A minibinder on the helical face of a DUF4298 protein

The surface that the binder covers on this bacterial DUF4298 domain-containing protein is almost entirely helical. Leucine, isoleucine and aromatic side chains form a nonpolar stretch, with glutamates, lysines and glutamines around and among them. The binder, 91 residues long, lays its first two helices against this face.

Target sequence: MTNERLEHIKRMEAVLNKAELFFEEAERFLQQWENLYSDMKELETYYYSTQWKKDVQASNRNEIPTEIPHGVLSEDLIYNALGTQQCTAIAFLKHITKIIAKE

Starting binder sequence: SRRDAMARLIREAIGEIERVVEAAREGVEISPEDLALFKRAARLAARLMESEGEALAEYGDRPADREFAEILRRAAERIEELIDEIEEIYR

Here is the predicted structure of the unmutated complex.
């Protein structure tokens, strides 16, 4: 058994270990994202609600204390987060689909 | 528009899922682990579409809001139908 063959085996073992850990992490990430679902739903419901419109008007009248972060009242931040979530979900699905279909 | 871009992405995603179903119908093997990951990802995407569709249908006050809500609802329904078909094939 040559040293070159032994080093190749070591490299392949390292690649295998990295792959196994990556896909375990991918599974945990998807579970964490599924658990985030109710929080994202709360943001979505708020953004489309009449209460959000009232809170934006209060912010425009400087009624919200400056020490309270209120980026959620900007026109775009919740909307952009919802869009990013959907685009990310579709990107993951398309990637997984190509791997499964061996394209 | 941003909604138009999203609708196109959704249509493309459904097309990719349809190709997986067609491959399954033709007897392509998919490991149980790969199938489980695929189904979880597809269901998450469908749940997100359904959630925004429900919010727009309940709180949206413009014709465009109702139109986009219907696009999201139909897309989520279609994805769930495709997942059901894959589950039947590999049952």
């Amino acid at each position: 058994m040559t040293n070159e063959r032994l080093e190749h085996i070591k490299r392949m073992e390292a690649v295998l270990n990295k792959a196994e850990l990556f896909f375990e992490e991918a599974e945990r990430f998807l579970q964490q994202w599924e658990n985030l679902y109710s929080d994202m739903k709360e943001l979505e419901t708020y953004y489309y609600s009449t209460q959000w419109k009232k809170d934006v008007q209060a912010s425009n009248r400087n009624e919200i204390p400056t020490e309270i972060p209120h980026g959620v009242l900007s026109e775009d931040l919740i909307y952009n987060a919802l869009g990013t979530q959907q685009c990310t979900a579709i990107a993951f699905l398309k990637h997984i689909t190509k791997i499964i279909a061996k394209e | 528009s941003r909604r138009d871009a999203m609708a196109r992405l959704i249509r493309e995603a459904i097309g990719e899922i349809e190709r997986v179903v067609e491959a399954a119908r033709e007897g392509v093997e998919i490991s149980p682990e790969d199938l489980a990951l695929f189904k979880r990802a597809a269901r998450l995407a469908a749940r997100l579409m359904e959630s925004e569709g429900e919010a727009l249908a309940e709180y949206g006050d413009r014709p465009a809001d109702r139109e986009f809500a219907e696009i999201l609802r139909r897309a989520a329904e279609r994805i769930e139908e495709l997942i059901d078909e894959i589950e039947e094939i590999y049952r």

All structures and binding outcomes described here are computed by a model, and none has been measured. Each step makes substitutions in the parent sequence, meaning the best design so far, and is judged against it.

Swap in V20N+S51Q+D61E and the design ends up a far weaker predicted binder. In the parent sequence, Val20 rests on target Thr97, Ser51 hydrogen-bonds to target Lys41 and Glu44, and Asp61 forms a salt bridge with target Lys53. The variant has no reliable modelled pose. Making a nonpolar contact polar while lengthening two polar side chains could disturb any of these sites, and the substitutions are dropped.

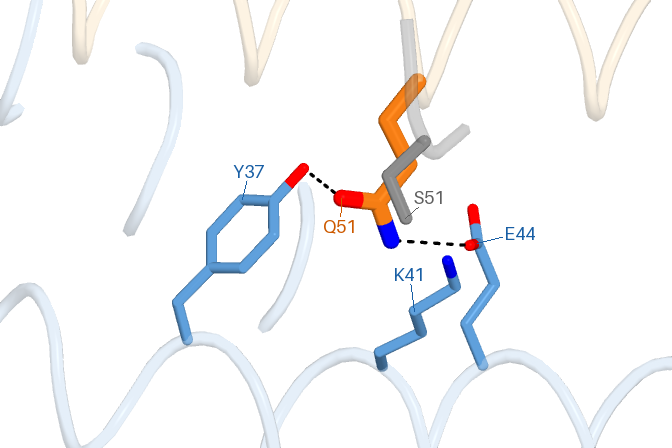
S51Q beside target Tyr37, Lys41 and Glu44, with the old side chain gray, the new one orange and target residues blue. The close-ups each come from a single predicted structure, whose polar contacts are dashed; some don't hold up in repeat predictions, and the text doesn't count them.

With A45T+A55L, predicted binding comes out stronger than for the parent sequence. Binder Ala45 only grazes target Gln86 and Ala89, whereas threonine settles against target Ala89 and Ile90. Binder Leu55 keeps the alanine's contacts with target Glu44 and Tyr48 and also reaches target Thr45. Both larger side chains plausibly fill spare room, though their contributions cannot be separated. The pair is carried forward.

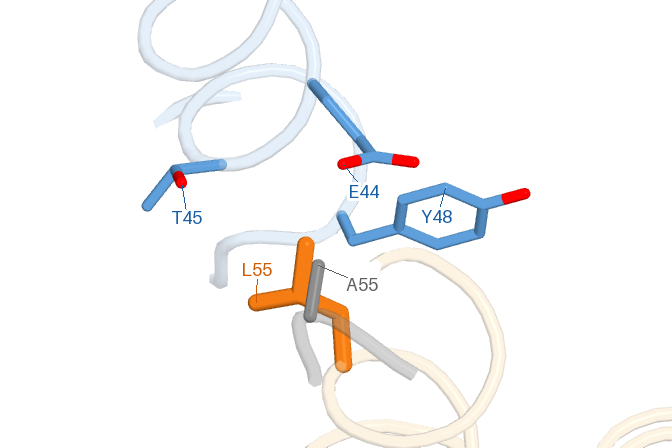
A55L with target Glu44, Thr45 and Tyr48.

The model suggests that R2N+V28D leaves affinity for the target lower than before. Binder Arg2 pairs with target Asp76, lies against Tyr79 and hydrogen-bonds to Asn80, while the short, neutral asparagine merely brushes the tyrosine. Binder position 28 makes no lasting target contact in either form, and binder Thr45 loses its packing. The lost contacts may explain the decline, and the parent sequence stays.

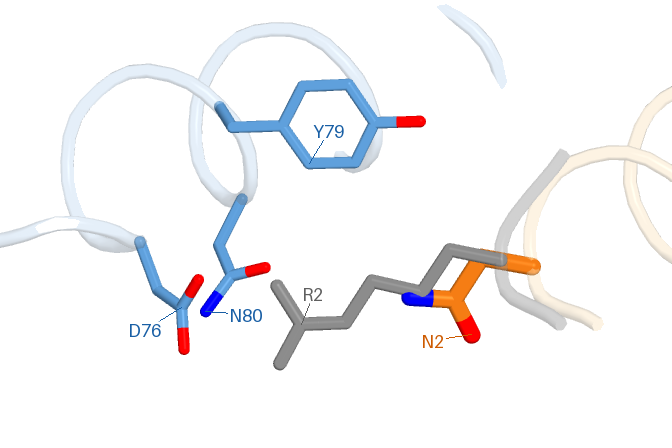
R2N with target Asp76, Tyr79 and Asn80.

With I30Y+L44R+D61Q in place, modelled binding is far weaker than for the parent sequence. Beforehand, binder Ile30 touches target Ile100, binder Leu44 sits among target Trp33, Tyr37 and Ala89, and binder Asp61 hardly reaches target Lys53. The variant cannot be placed with confidence and is discarded. A charge in the leucine's nonpolar niche is a likely cause, although it is not tested alone.

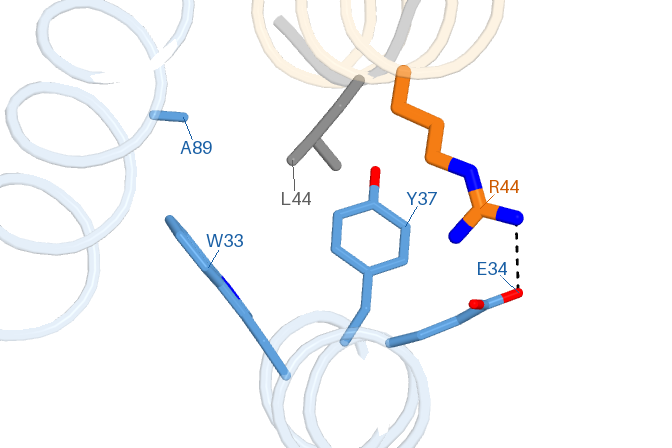
L44R with target Trp33, Glu34, Tyr37 and Ala89.

M6L+T45A+L55A against the parent sequence gives a large predicted advantage to the parent, which is kept. This step undoes both earlier enlargements and replaces binder Met6, which lies on target Gln86. No dependable pose remains. The alanines presumably give up the added packing, and branched leucine may fit less easily than flexible methionine.

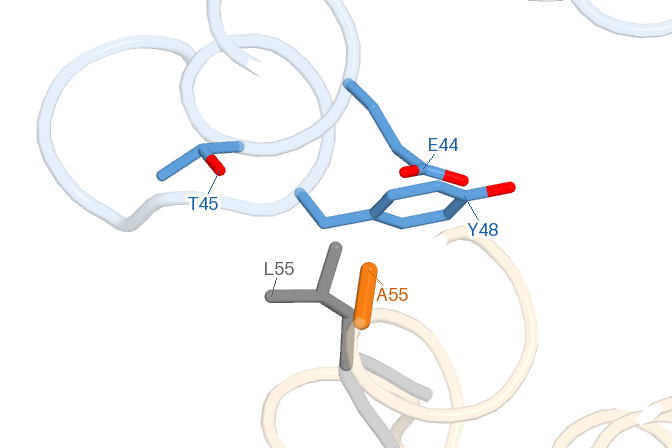
L55A with target Glu44, Thr45 and Tyr48.

Seemingly, the E52R variant's computed affinity is far lower than that of the parent sequence. Binder Glu52 hydrogen-bonds to and leans on target Tyr48, and it makes a backbone hydrogen bond with target Glu44 despite their like charges. Arginine would remove that repulsion, yet no convincing complex emerges. In these surroundings the longer side chain apparently cannot make up for the glutamate's contacts, and it is not adopted.

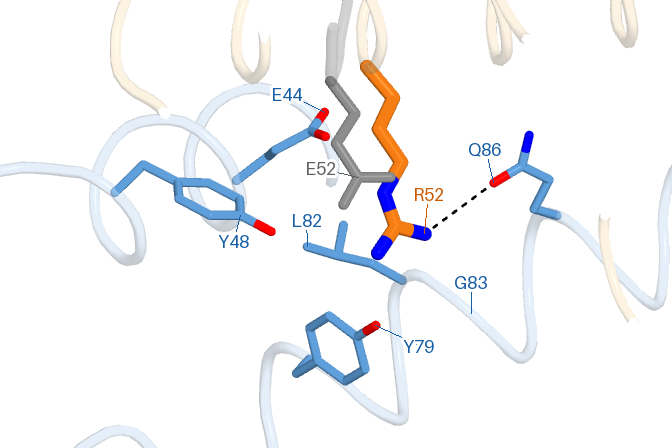
E52R with target Glu44, Tyr48, Tyr79 and Gln86.

Swap in V20L and the binder is expected to bind far more weakly. Binder Val20 rests against target Thr97, and with leucine the model finds no trustworthy arrangement. The substitution adds only one carbon and stays nonpolar, so the contacts do not explain a loss this large. The parent sequence stands.

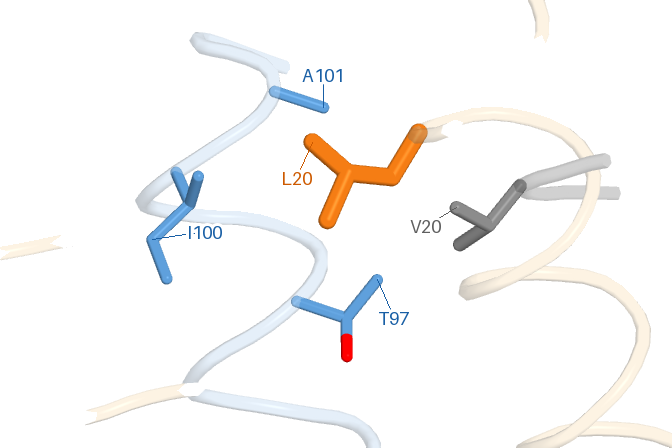
V20L with target Thr97, Ile100 and Ala101.

With F38A+L48F, computed binding comes out far weaker than for the parent sequence. Binder Phe38 covers target Leu93, Ile96 and Ile100, and binder Leu48 fits between target Tyr37, Gln85 and Gln86. One substitution probably leaves a hollow while the other crowds its site. The variant lacks a settled pose and is set aside.

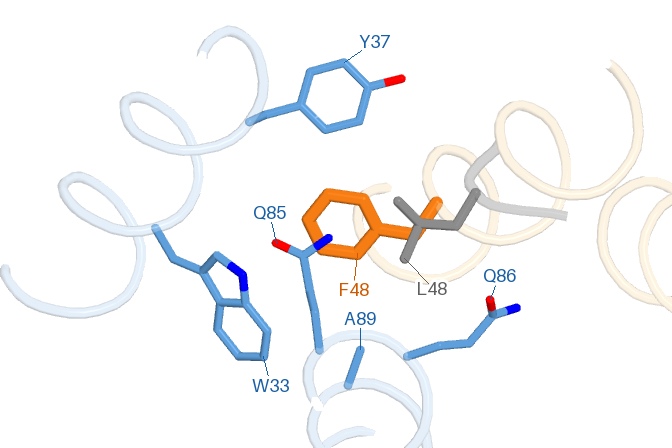
L48F with target Trp33, Tyr37, Gln85 and Gln86.

The model suggests that I17L+L37F+L48R leaves affinity far lower than before. Binder Ile17 and Leu37 touch target Leu93 and Ile96 respectively, and both change shape while staying nonpolar. Arginine at binder position 48 brings length and charge to the space beside target Tyr37, perhaps the harshest change. No reliable pose is available to test that reading, and none of the three is kept.

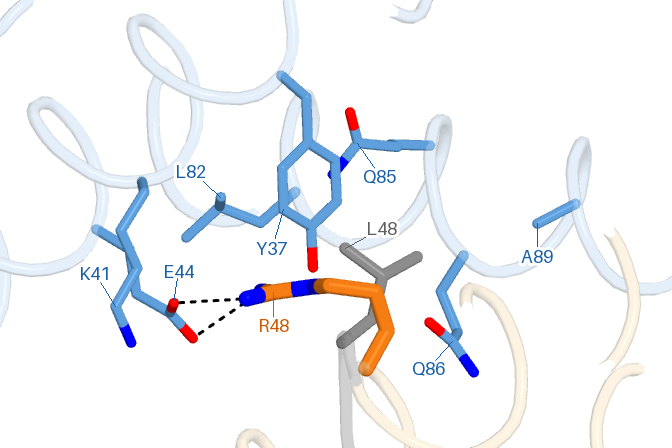
L48R with target Tyr37, Lys41, Gln85 and Gln86.

With A13F+I30Y in place, predicted binding is far weaker than for the parent sequence. Binder Ala13 lies against target Ile90, and binder Ile30 reaches from a loop to target Ile100. Where a methyl group already makes contact, a phenyl ring may hold the helices apart, though the tyrosine could also be responsible. The bound position becomes uncertain, and the pair is dropped.

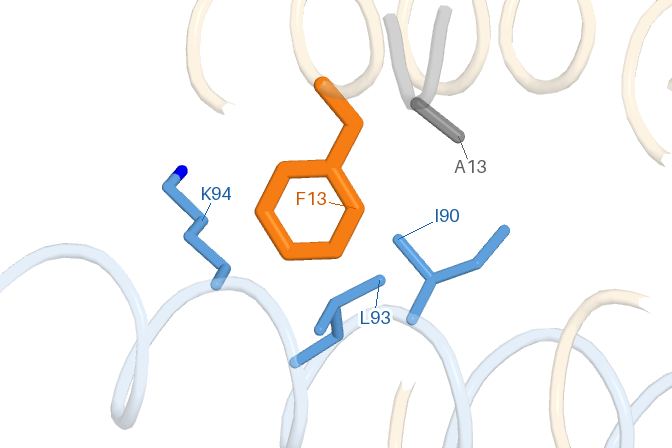
A13F with target Ile90, Leu93 and Lys94.

Between V20F+L48H and the parent sequence, the modelled advantage goes to the parent by a wide margin. Rings replace the binder's aliphatic side chains at target Thr97 and at the site lined by target Tyr37, Gln85 and Gln86. Their rigid shapes, or the polarity of histidine, may suit these places poorly. The variant gives no well-defined complex and goes no further.

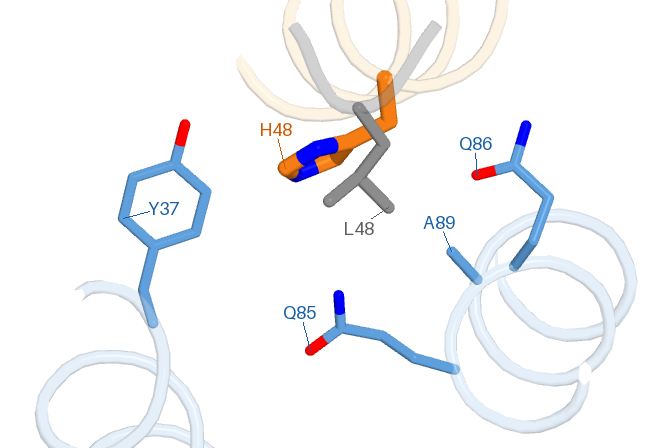
L48H with target Tyr37, Gln85, Gln86 and Ala89.

The predicted affinity of the S51R+E52A variant appears far lower than that of the parent sequence. Binder Ser51 hydrogen-bonds to target Lys41 and Glu44, and arginine would put a bulky positive group near that lysine. Alanine cannot reproduce the side-chain hydrogen bonding available to binder Glu52 beside target Tyr48. Either change could explain the absence of a credible pose, and neither is retained.

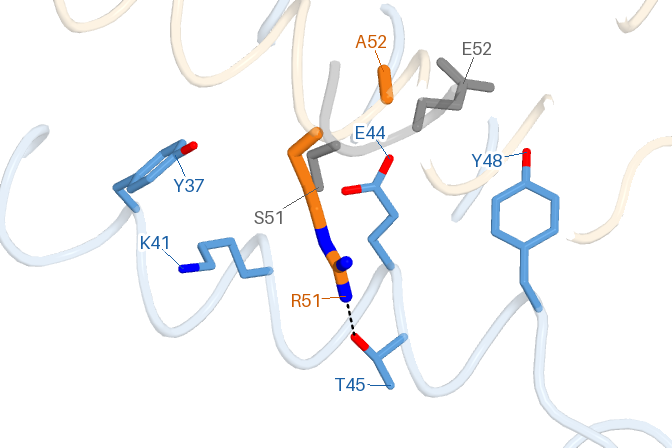
S51R+E52A with target Lys41, Glu44 and Tyr48.

Swap in R2M+L48Q and the result is a far weaker binder in the model. Methionine lacks the charged, hydrogen-bonding tip with which binder Arg2 engages target Asp76 and Asn80. Glutamine at binder position 48 might seem a match for target Gln85 and Gln86, but the leucine meets them by packing, which an amide may do less well. The pose is unresolved and the parent sequence remains.

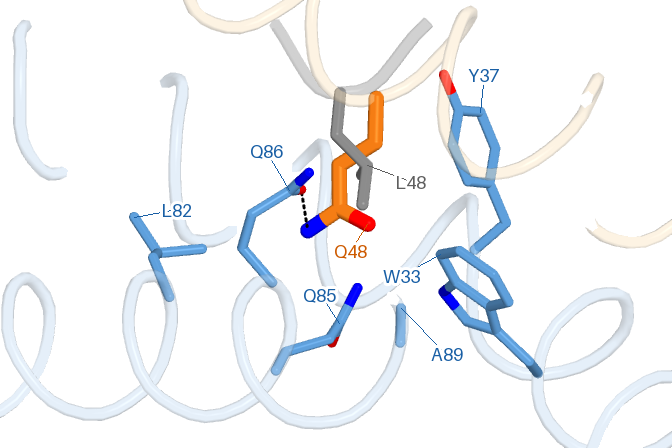
L48Q with target Tyr37, Gln85, Gln86 and Ala89.

With F38V+T45E, expected binding comes out far weaker than for the parent sequence. Valine is probably too short to cover target Leu93, Ile96 and Ile100 as binder Phe38 does. Glutamate in place of binder Thr45 would face target Ala89 and Ile90, which offer its charge no partner. The model cannot seat the variant securely, and it is discarded.

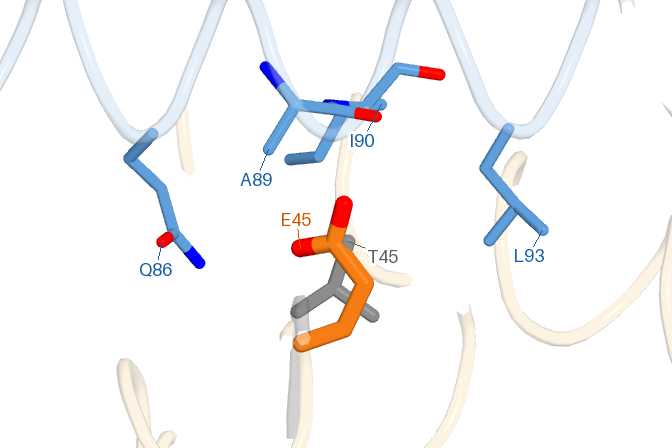
T45E with target Gln86, Ala89, Ile90 and Leu93.

The model suggests that A41V+L48I+E52R leaves affinity higher than before. Binder Ala41 touches only target Leu93, while valine also reaches target Leu30, Phe92 and Ile96. Binder Ile48 keeps the leucine's partners, and binder Arg52 leaves target Glu44 and Tyr48 to lie against target Gln86 and hydrogen-bond to it. Elsewhere, binder Arg2 loses its salt bridge. Since E52R alone is strongly disfavored, one or both of its companions apparently accommodate or outweigh it, perhaps through the valine's broader packing. All three enter the parent sequence.

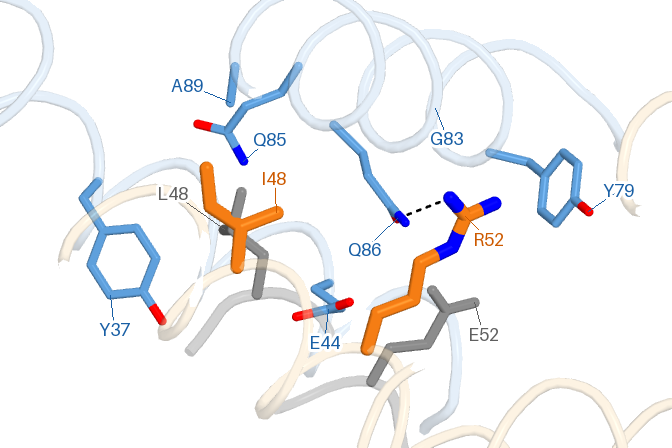
L48I+E52R with target Tyr37, Glu44, Gln85 and Gln86.

With T45Y+R47L in place, computed binding is far weaker than for the parent sequence. Binder Thr45 now nestles against target Ala89, Ile90 and Leu93, where tyrosine is probably too large. Binder Arg47 lies along target Tyr37 and makes a backbone hydrogen bond with it, an arrangement leucine may not preserve. No firm pose results, and the pair is dropped.

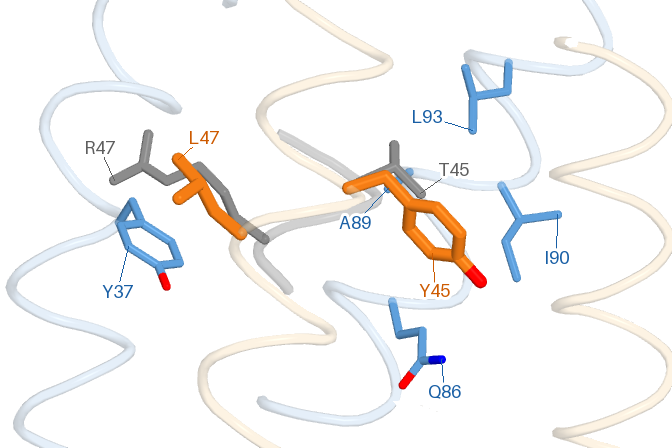
T45Y+R47L with target Tyr37, Ala89, Ile90 and Leu93.

Setting E12K+I48E against the parent sequence gives the parent a large predicted advantage. Binder Glu12 forms a salt bridge with target Lys94, so lysine would turn attraction into repulsion. Glutamate at binder position 48 would have to shed water to occupy the isoleucine's place by target Tyr37. Both costs are plausible, but the variant has no dependable structure and is not kept.

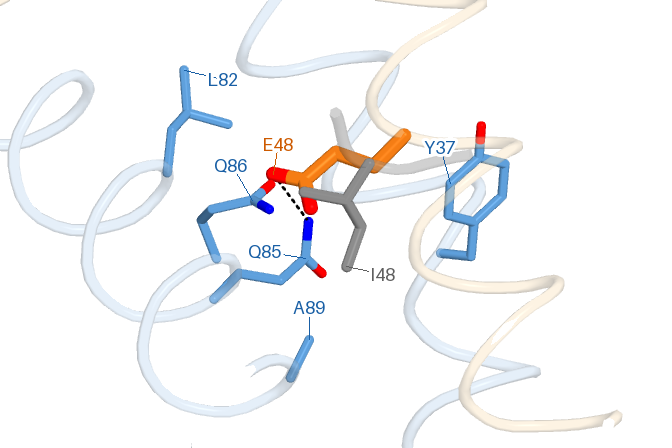
I48E with target Tyr37, Leu82, Gln85 and Gln86.

Seemingly, the V20L variant's modelled affinity is higher than that of the present parent sequence. Binder Val20 by now touches target Thr97 and Ile100, and leucine keeps both while extending to target Ala101, although binder Phe38 loses touch with target Ile100. The same substitution fares badly without A41V+L48I+E52R, which suggests that those changes seat the binder so that leucine has room. V20L is carried forward.

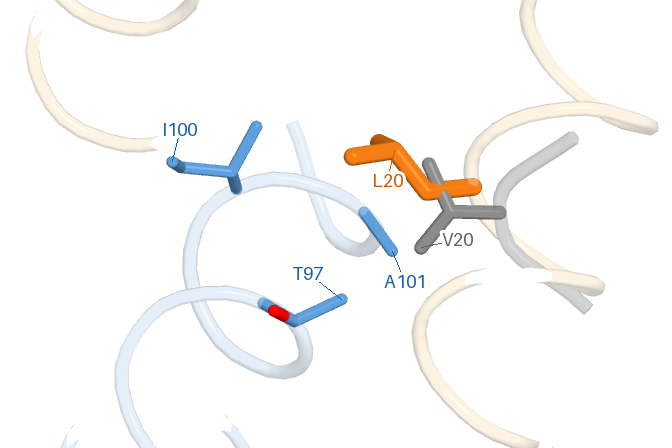
V20L with target Thr97, Ile100 and Ala101.

Swap in E16D+D34E and the design ends up a stronger predicted binder. Binder Asp16 keeps the glutamate's packing against target Thr97 and Lys98 and adds a salt bridge to target Lys94, though it lies near the like charge of target Glu103. Binder Glu34 touches target Ile100 just as aspartate does. Binder Arg19 also gains a salt bridge to target Glu103, and binder Glu29 a backbone hydrogen bond to target Lys102. Net charge is unchanged, so better placement of charges is a reasonable explanation. Both substitutions are kept.

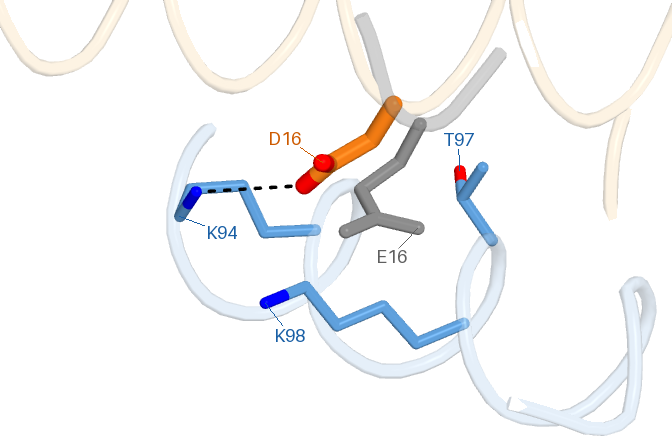
E16D with target Lys94, Thr97 and Lys98.

The best design overall carries E16D+V20L+D34E+A41V+A45T+L48I+E52R+A55L. It is predicted to bind far better than the starting design, and its interface is modelled with confidence.

Final binder sequence: SRRDAMARLIREAIGDIERLVEAAREGVEISPEELALFKRVARLTARIMESRGELLAEYGDRPADREFAEILRRAAERIEELIDEIEEIYR

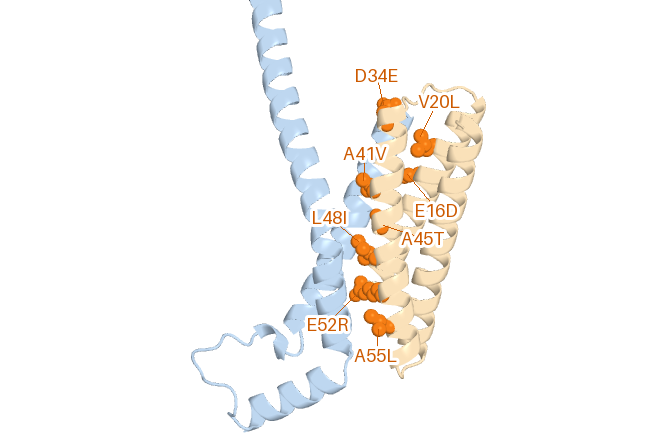
The whole final complex, with the target pale blue, the binder pale orange and the side chains that differ from the start as orange spheres.

Against this target, the predictions favor closely fitted side chains of modest size at the center of the interface. Binder Val41 and Thr45, supported by Ile17 and Phe38, cover the nonpolar patch around target Leu93. Binder Leu44 and Ile48 meet target Tyr37, and position 48 appears to need a branched aliphatic residue, since every variant with an aromatic, polar or charged one there fares badly. Toward the ends, the favored design places Leu20 and Ile30 against target Ile100, Met6 against target Gln86 and Cys87, and Leu55 and Tyr59 against target Tyr48.

Around this packing, the predictions favor matched polar groups: acids at binder positions 12 and 16 for target Lys94, arginines at binder positions 19 and 40 for target glutamates, and a small hydrogen-bonding residue at binder position 51. They disfavor designs that put charges at binder positions 44, 45 or 48, add rings at 13, 30 or 45, or shrink Phe38, although these lessons all come from combined substitutions. Binder Leu20 and Arg52 are favored only in designs that also carry Val41 and Ile48, so each is best judged together with the rest of the interface.